Shaping a nanobody against small nuclear ribonucleoprotein G

The site on small nuclear ribonucleoprotein G posed a problem of mixed chemistry. Its strands and loops placed methionine, valine, isoleucine and phenylalanine among arginines and aspartates. Covering nonpolar groups is generally favorable, but stripping water from the charges beside them has a cost, and a binder had to balance the two.

The target sequence was: MSKAHPPELKKFMDKKLSLRLNGGRHVQGILRGFDPFMNLVLDESTGDHQNNIGMVVIRGNSIIMLEALERV

The starting nanobody was: EVQLVESGGGVVQPGRSLRLSCAASGFTFSSYIMHWVRQAPGKGLEWIGNIFTDGGTMYNPSLKSLVTISRDDSTNTLYLQMNSLRAEDTAIYYCARTSSRNDPYEELAYWGKGTLVTVSS

Co-folded model of the target and the binder:
Amino acid sequence: MSKAHPPELKKFMDKKLSLRLNGGRHVQGILRGFDPFMNLVLDESTGDHQNNIGMVVIRGNSIIMLEALERV
Amino acid sequence: EVQLVESGGGVVQPGRSLRLSCAASGFTFSSYIMHWVRQAPGKGLEWIGNIFTDGGTMYNPSLKSLVTISRDDSTNTLYLQMNSLRAEDTAIYYCARTSSRNDPYEELAYWGKGTLVTVSS
């Protein structure tokens, strides 16, 4: 379970993240926006099959784990 | 068929304000999250913000003080208000709709062709 809150997310802006979501889904992408409820917007995103899914909205309540793939 | 048509772009002087519109058709506009995204010349896409079906908004933190997104569900129109424009705000501005309603994992699947805003002295 992610314990991150909005101030910590600001340092991840424009960095590639890896997310584990409800239902066993996995998404990676570059953080372009967030809100206090941990809703995220990712760009250049790839899904479970390495397919390009582009820009996506991730609902905060669906995030099980969040990990940065780049140094912050 | 889903159609999104941006308008209101043009050449403006620095410091001015500009309101962009996005006319939507072919779907139940009030049921979808709508987004604004821009692309400056030679750059990648920059997400500006969105507006949820209940009117709540979410913004790129670097742009939050400069932009306001609104929607008018009675006219199927999405708006972007931009203030204190600078040369770096020169870009093609797109509106976009998500692929599904209120799904916690939603692609921005439908895009307009964009409207060009040029901020030049």

All structures and binding outcomes here were computed, with no measurement behind them. Residues are numbered sequentially along each chain, not by an antibody scheme. Each mutant was built on, and compared with, the best design up to that point, called the reference.

The Tyr105Glu mutant, in the binder's CDR3 loop, was predicted to bind the target worse. The tyrosine had rested against target Arg25, Ile53, Val56 and Ile58, whereas the mutant could not be placed reliably. A carboxylate probably suited this largely nonpolar patch poorly, despite the nearby arginine. The starting design remained the reference.

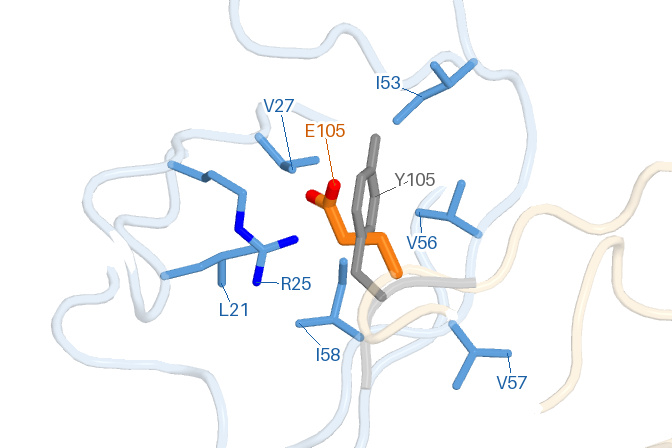
Binder Tyr105Glu, with the old side chain gray, the new one orange, and target residues including Arg25, Ile53, Val56 and Ile58 blue. In every panel, a dashed line is a polar contact in that particular model; only those that persist from model to model count as bonds in the text.

Our calculations indicated that Leu108Asp, also in CDR3, disfavored complex formation. The leucine had packed against target Met55 while their backbones shared a hydrogen bond. No dependable binding mode emerged with aspartate, whose short, charged side chain was presumably a poor partner for methionine. Leucine stayed.

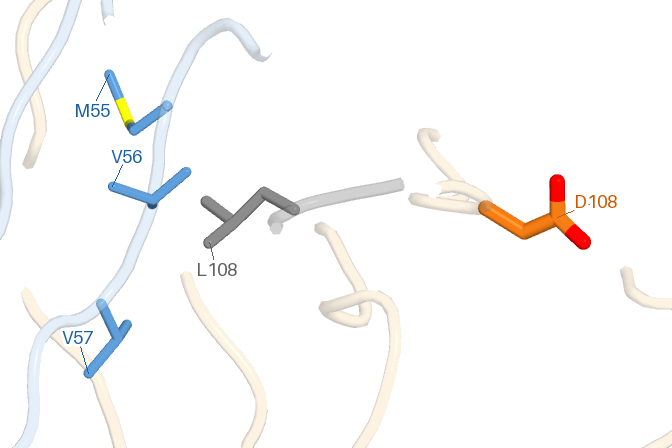
Binder Leu108Asp, laid onto the earlier design's pose, beside target Met55, Val56 and Val57.

For Tyr105Ile, predicted binding held about level. Isoleucine kept the contacts with target Val56 and Ile58, gave up Arg25 and Ile53, and reached Leu21. Set beside the glutamate result, this suggested that the position needed nonpolar surface more than an aromatic ring. A tie did not displace the reference, so tyrosine was retained.

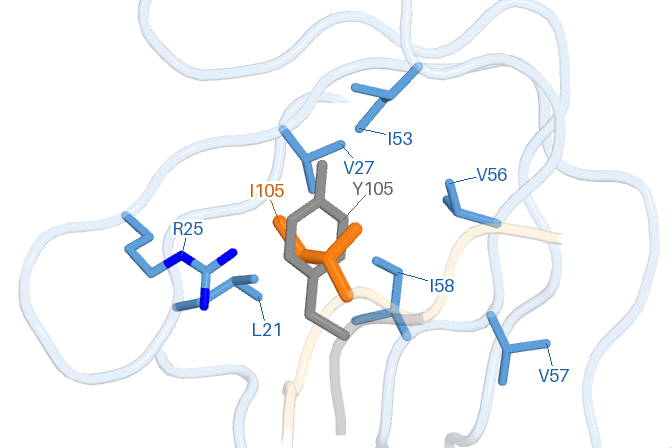
Binder Tyr105Ile among target Leu21, Arg25, Ile53, Val56 and Ile58.

Phe52Trp, in CDR2, seemed to enhance affinity in the model. Phenylalanine had leaned on target Arg59, while tryptophan lay against Asn39 and Val57. The larger indole probably spanned this part of the surface better, offering a broad face to polar and nonpolar neighbors alike. This mutant became the reference.

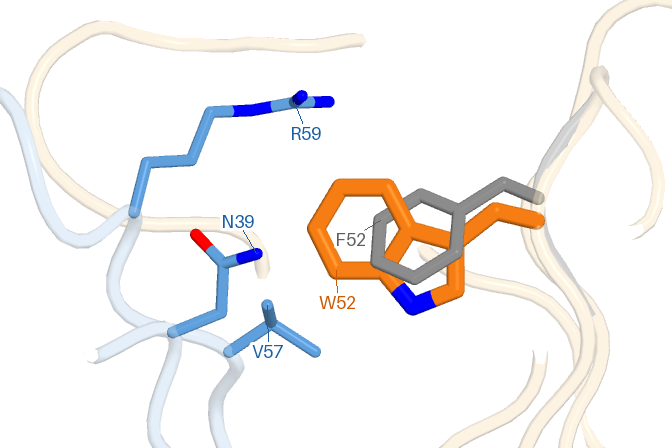
Binder Phe52Trp with target Asn39, Val57 and Arg59.

The computed effect of Ile33Trp, in CDR1, was a large drop in target engagement. Isoleucine had only grazed target Arg59, and the mutant had no trustworthy fit. A light contact need not mean spare room, and the indole may have crowded the interface or neighboring binder loops. The replacement was dropped.

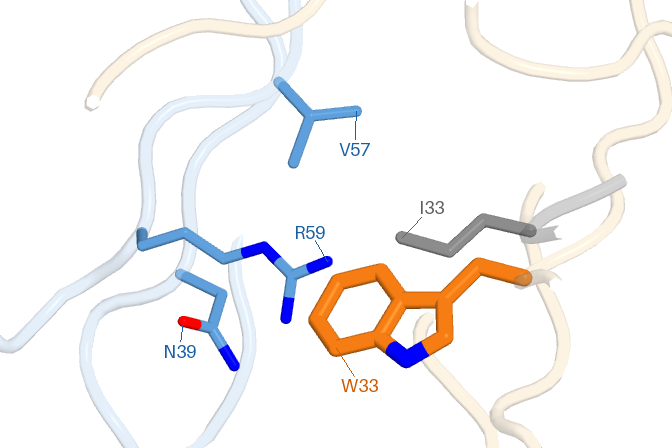
Binder Ile33Trp near target Asn39, Val57 and Arg59.

The Asn50Phe mutant, in CDR2, was predicted to bind far worse. Asparagine had just brushed target Val41 and Val57. Although valines would ordinarily welcome a phenyl ring, the modelled complex became uncertain, perhaps because the space was too tight for one. Asparagine was kept.

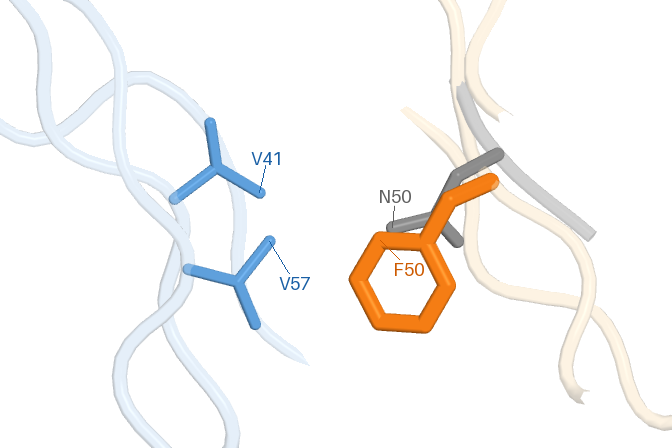
Binder Asn50Phe beside target Val41 and Val57.

Our calculations indicated that Asn50Leu together with Thr98Trp, in CDR3, strongly disfavored complex formation. Binder Asn50 had lain at the edge of contact with target Val41 and Val57, as had Thr98 with Val57. The mutant gave no reliable structure of the complex. Crowding was again plausible, but neither replacement could be blamed alone, and both were discarded.

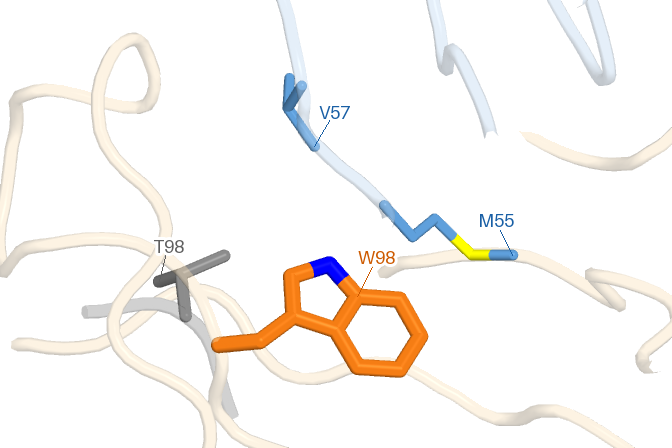
Binder Thr98Trp beside target Met55 and Val57.

With Glu106Arg, in CDR3, predicted binding worsened. Glutamate had formed a salt bridge with target Arg59 and a main-chain hydrogen bond with Val57. Arginine preserved that bond and packed against Arg59, but brought like charges together, a likely source of the penalty. Binder Pro104 also lost target Leu21, and binder Tyr105 lost Ile58. The reference stood.

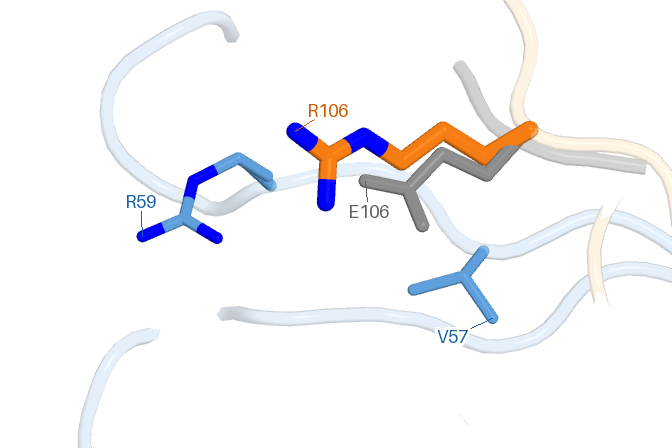
Binder Glu106Arg with target Val57 and Arg59.

Gly56Tyr, in CDR2, appeared to raise the modelled affinity. Glycine had made no lasting contact, whereas tyrosine hydrogen-bonded to target Asp35 and packed against both Asp35 and Phe37. A ring bearing a hydroxyl plausibly suited this pairing of an acid and an aromatic residue, outweighing the contacts lost between binder Trp52 and target Val57 and between binder Met58 and target Leu40. Tyr56 joined Trp52 in the reference.

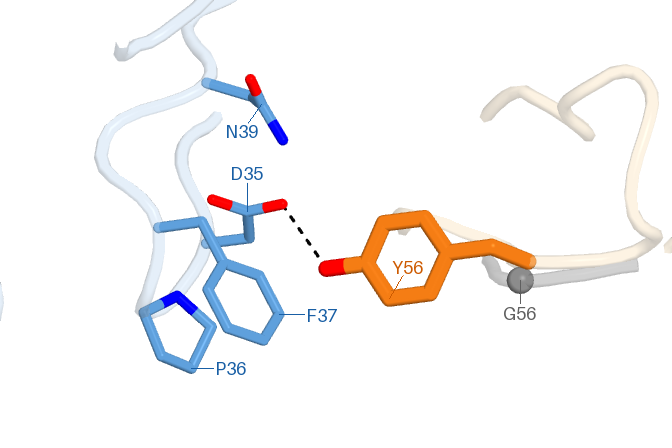
Binder Gly56Tyr with target Asp35, Pro36, Phe37 and Asn39.

When Asn50Phe was repeated on this new reference, computed target engagement fell sharply. The asparagine's faint contacts with target Val41 and Val57 again gave way to an unsettled complex. The added tyrosine had apparently done nothing to make bulk acceptable here, and binder Asn50 remained.

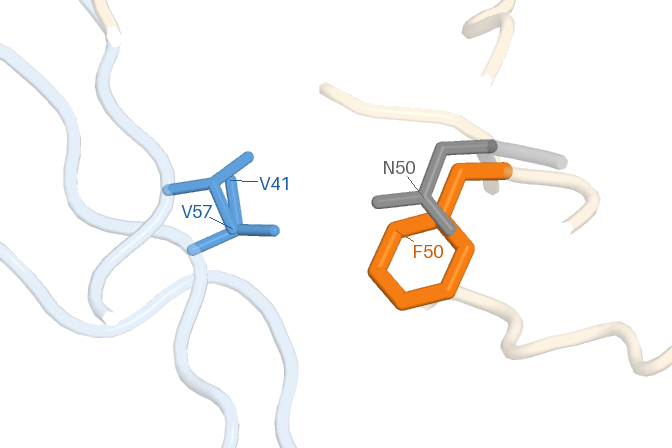
Binder Asn50Phe with target Val41 and Val57.

The mutant combining Ser100Gly and Glu107Lys, both in CDR3, was predicted to bind better. Position 100 had no persistent target contact before or after. Glu107 had packed against target Ile53 and Val56, while lysine merely skimmed Ile53, Met55 and Val56, so the direct contacts did not explain the gain. Elsewhere, binder Asp103 and Pro104 gained backbone hydrogen bonds with target Arg59, and binder Met58 recovered Leu40. The loop may have settled differently, though the credit could not be divided. Both replacements entered the reference.

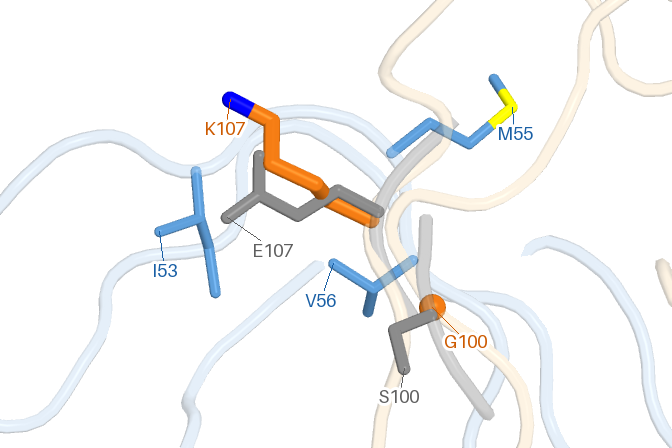
Binder Glu107Lys and Ser100Gly, with target Ile53, Met55 and Val56.

Our calculations indicated that Arg101Glu with Leu108Ile, both in CDR3, was roughly neutral toward complex formation. Glutamate lost the backbone hydrogen bond that Arg101 had made to target Arg59. Isoleucine kept the main-chain bond and packing with target Met55, but not the contact with Val56. Binder Asp103 and Pro104 lost their bonds to Arg59, and binder His35 left target Val57. In possible compensation, Asp103 formed a salt bridge with target Arg25 and binder Lys107 settled against Ile53. Neither replacement was adopted.

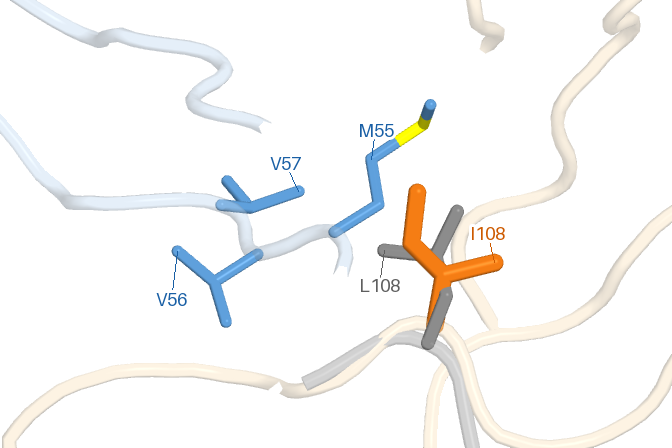
Binder Leu108Ile beside target Met55, Val56 and Val57.

For Met58Ile in CDR2, paired with Lys107Ile in CDR3, predicted binding worsened greatly. Methionine had stretched across target Phe34, Asp35, Asn39 and Leu40, but the shorter, branched isoleucine reached only Asp35. Ile107 packed against target Ile53 and Val56. Meanwhile binder His35 lost target Val57, Tyr56 lost Phe37, and Asp103 lost its bond to Arg59. The missing methionine contacts were a plausible cause, although this pair could not establish it. Both replacements were rejected.

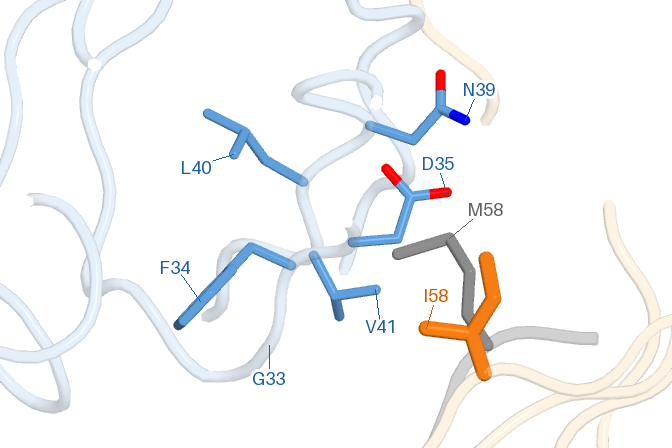
Binder Met58Ile among target Phe34, Asp35, Asn39 and Leu40.

Glu106Met seemed to leave the computed affinity intact. Methionine kept the main-chain bond to target Val57 and traded the salt bridge for packing against Val57 and Arg59, while binder Pro104 lost target Ser62 and Tyr105 lost Val56. Packing could apparently stand in for the ion pair, suggesting that arginine had suffered here mainly through repulsion. Glutamate remained in the reference.

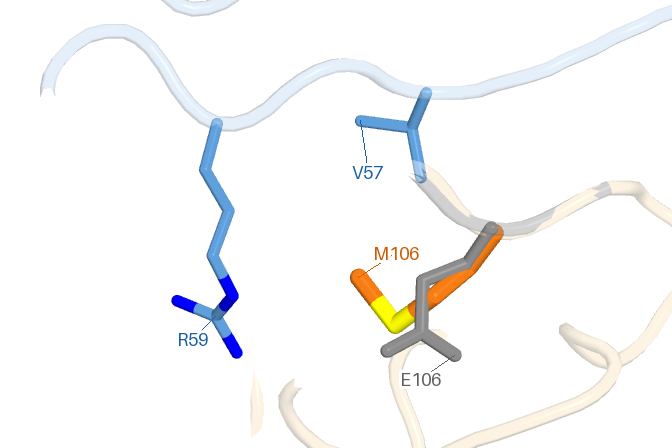
Binder Glu106Met with target Val57 and Arg59.

The modelled effect of Met58Ser was a steep reduction in target engagement. Like isoleucine, serine touched target Asp35 but not Phe34, Asn39 or Leu40. Binder Tyr56 lost its hydrogen bond to Asp35, and Pro104 and Leu108 lost target Ser62 and Val56, respectively. New contacts from binder Leu45 to target Met55 and from Lys107 to Ile53 did not compensate. This lone replacement supported the inference that methionine's long, flexible side chain mattered, and Met58 was kept.

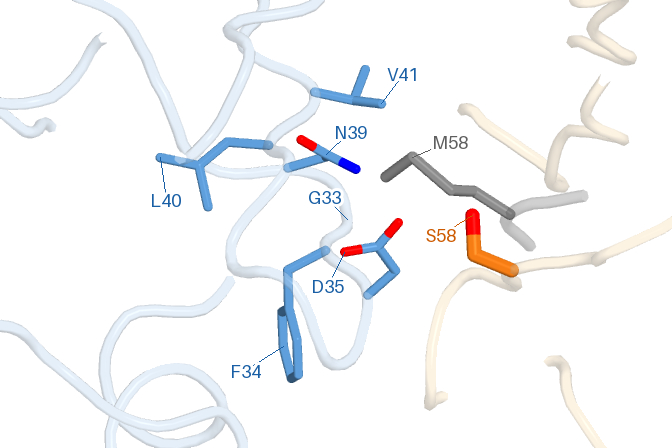
Binder Met58Ser among target Phe34, Asp35, Asn39 and Leu40.

The Asn102Asp mutant, in CDR3, was predicted to bind about as well as the reference. Both residues made only glancing contact with target Arg59, and no salt bridge appeared. The added charge was probably too loosely placed to help, and it was not carried forward.

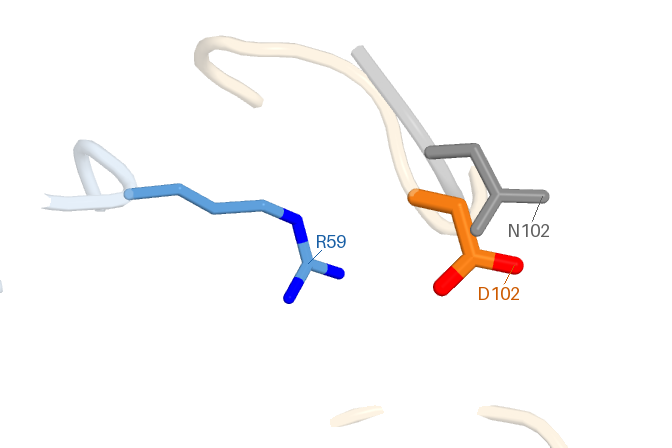
Binder Asn102Asp near target Arg59.

Our calculations indicated that Pro104Glu, in CDR3, made little difference to complex formation. Proline had packed against target Leu21 and Ser62 and shared a main-chain bond with Arg59. Glutamate retained only Leu21, adding packing and a salt bridge with target Arg25. Binder His35 lost target Val57, Met58 lost Leu40, and Asp103 lost its bond to Arg59. Gains and losses seemingly cancelled, and proline stayed.

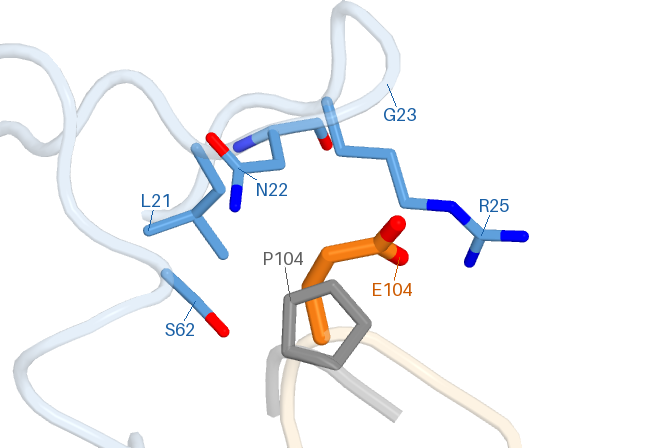
Binder Pro104Glu with target Leu21, Arg25 and Ser62.

The best design overall carried Phe52Trp, Gly56Tyr, Ser100Gly and Glu107Lys. It was predicted to bind far better than the starting nanobody, and its interface was modelled with confidence.

Its sequence was: EVQLVESGGGVVQPGRSLRLSCAASGFTFSSYIMHWVRQAPGKGLEWIGNIWTDGYTMYNPSLKSLVTISRDDSTNTLYLQMNSLRAEDTAIYYCARTSGRNDPYEKLAYWGKGTLVTVSS

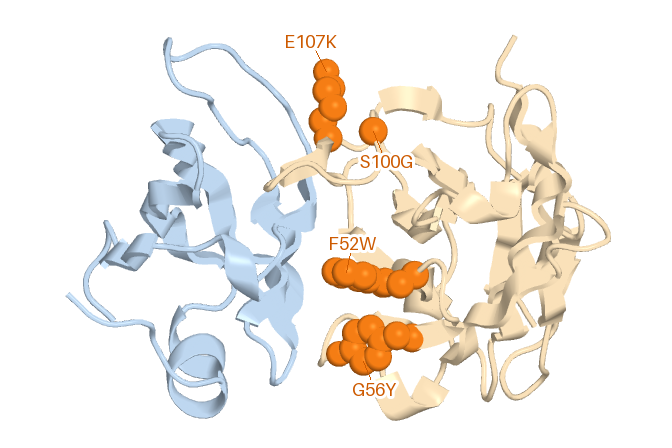
The whole final complex, with the target pale blue, the binder pale orange and the side chains that differ from the start as orange spheres.

Against this target, the predictions favored a CDR3 held by its backbone, with binder Leu108, Glu106 and Pro104 hydrogen-bonded to the main chain of target Met55, Val57 and Arg59, respectively. They favored nonpolar bulk at binder positions 105 and 108, and accepted glutamate or methionine at 106. Gly100 and Lys107 helped as a pair. In CDR2, they favored tryptophan at 52 against target Asn39 and Arg59, tyrosine at 56 against Asp35 and Phe37, and methionine at 58 reaching Phe34, Asn39 and Leu40. Binder framework residues Val37 and Trp47 also covered target Met55, though neither was varied.

The predictions disfavored acidic side chains at binder positions 105 and 108, a positive charge at 106 beside target Arg59, shorter side chains at 58, and large aromatic rings at 33 and 50.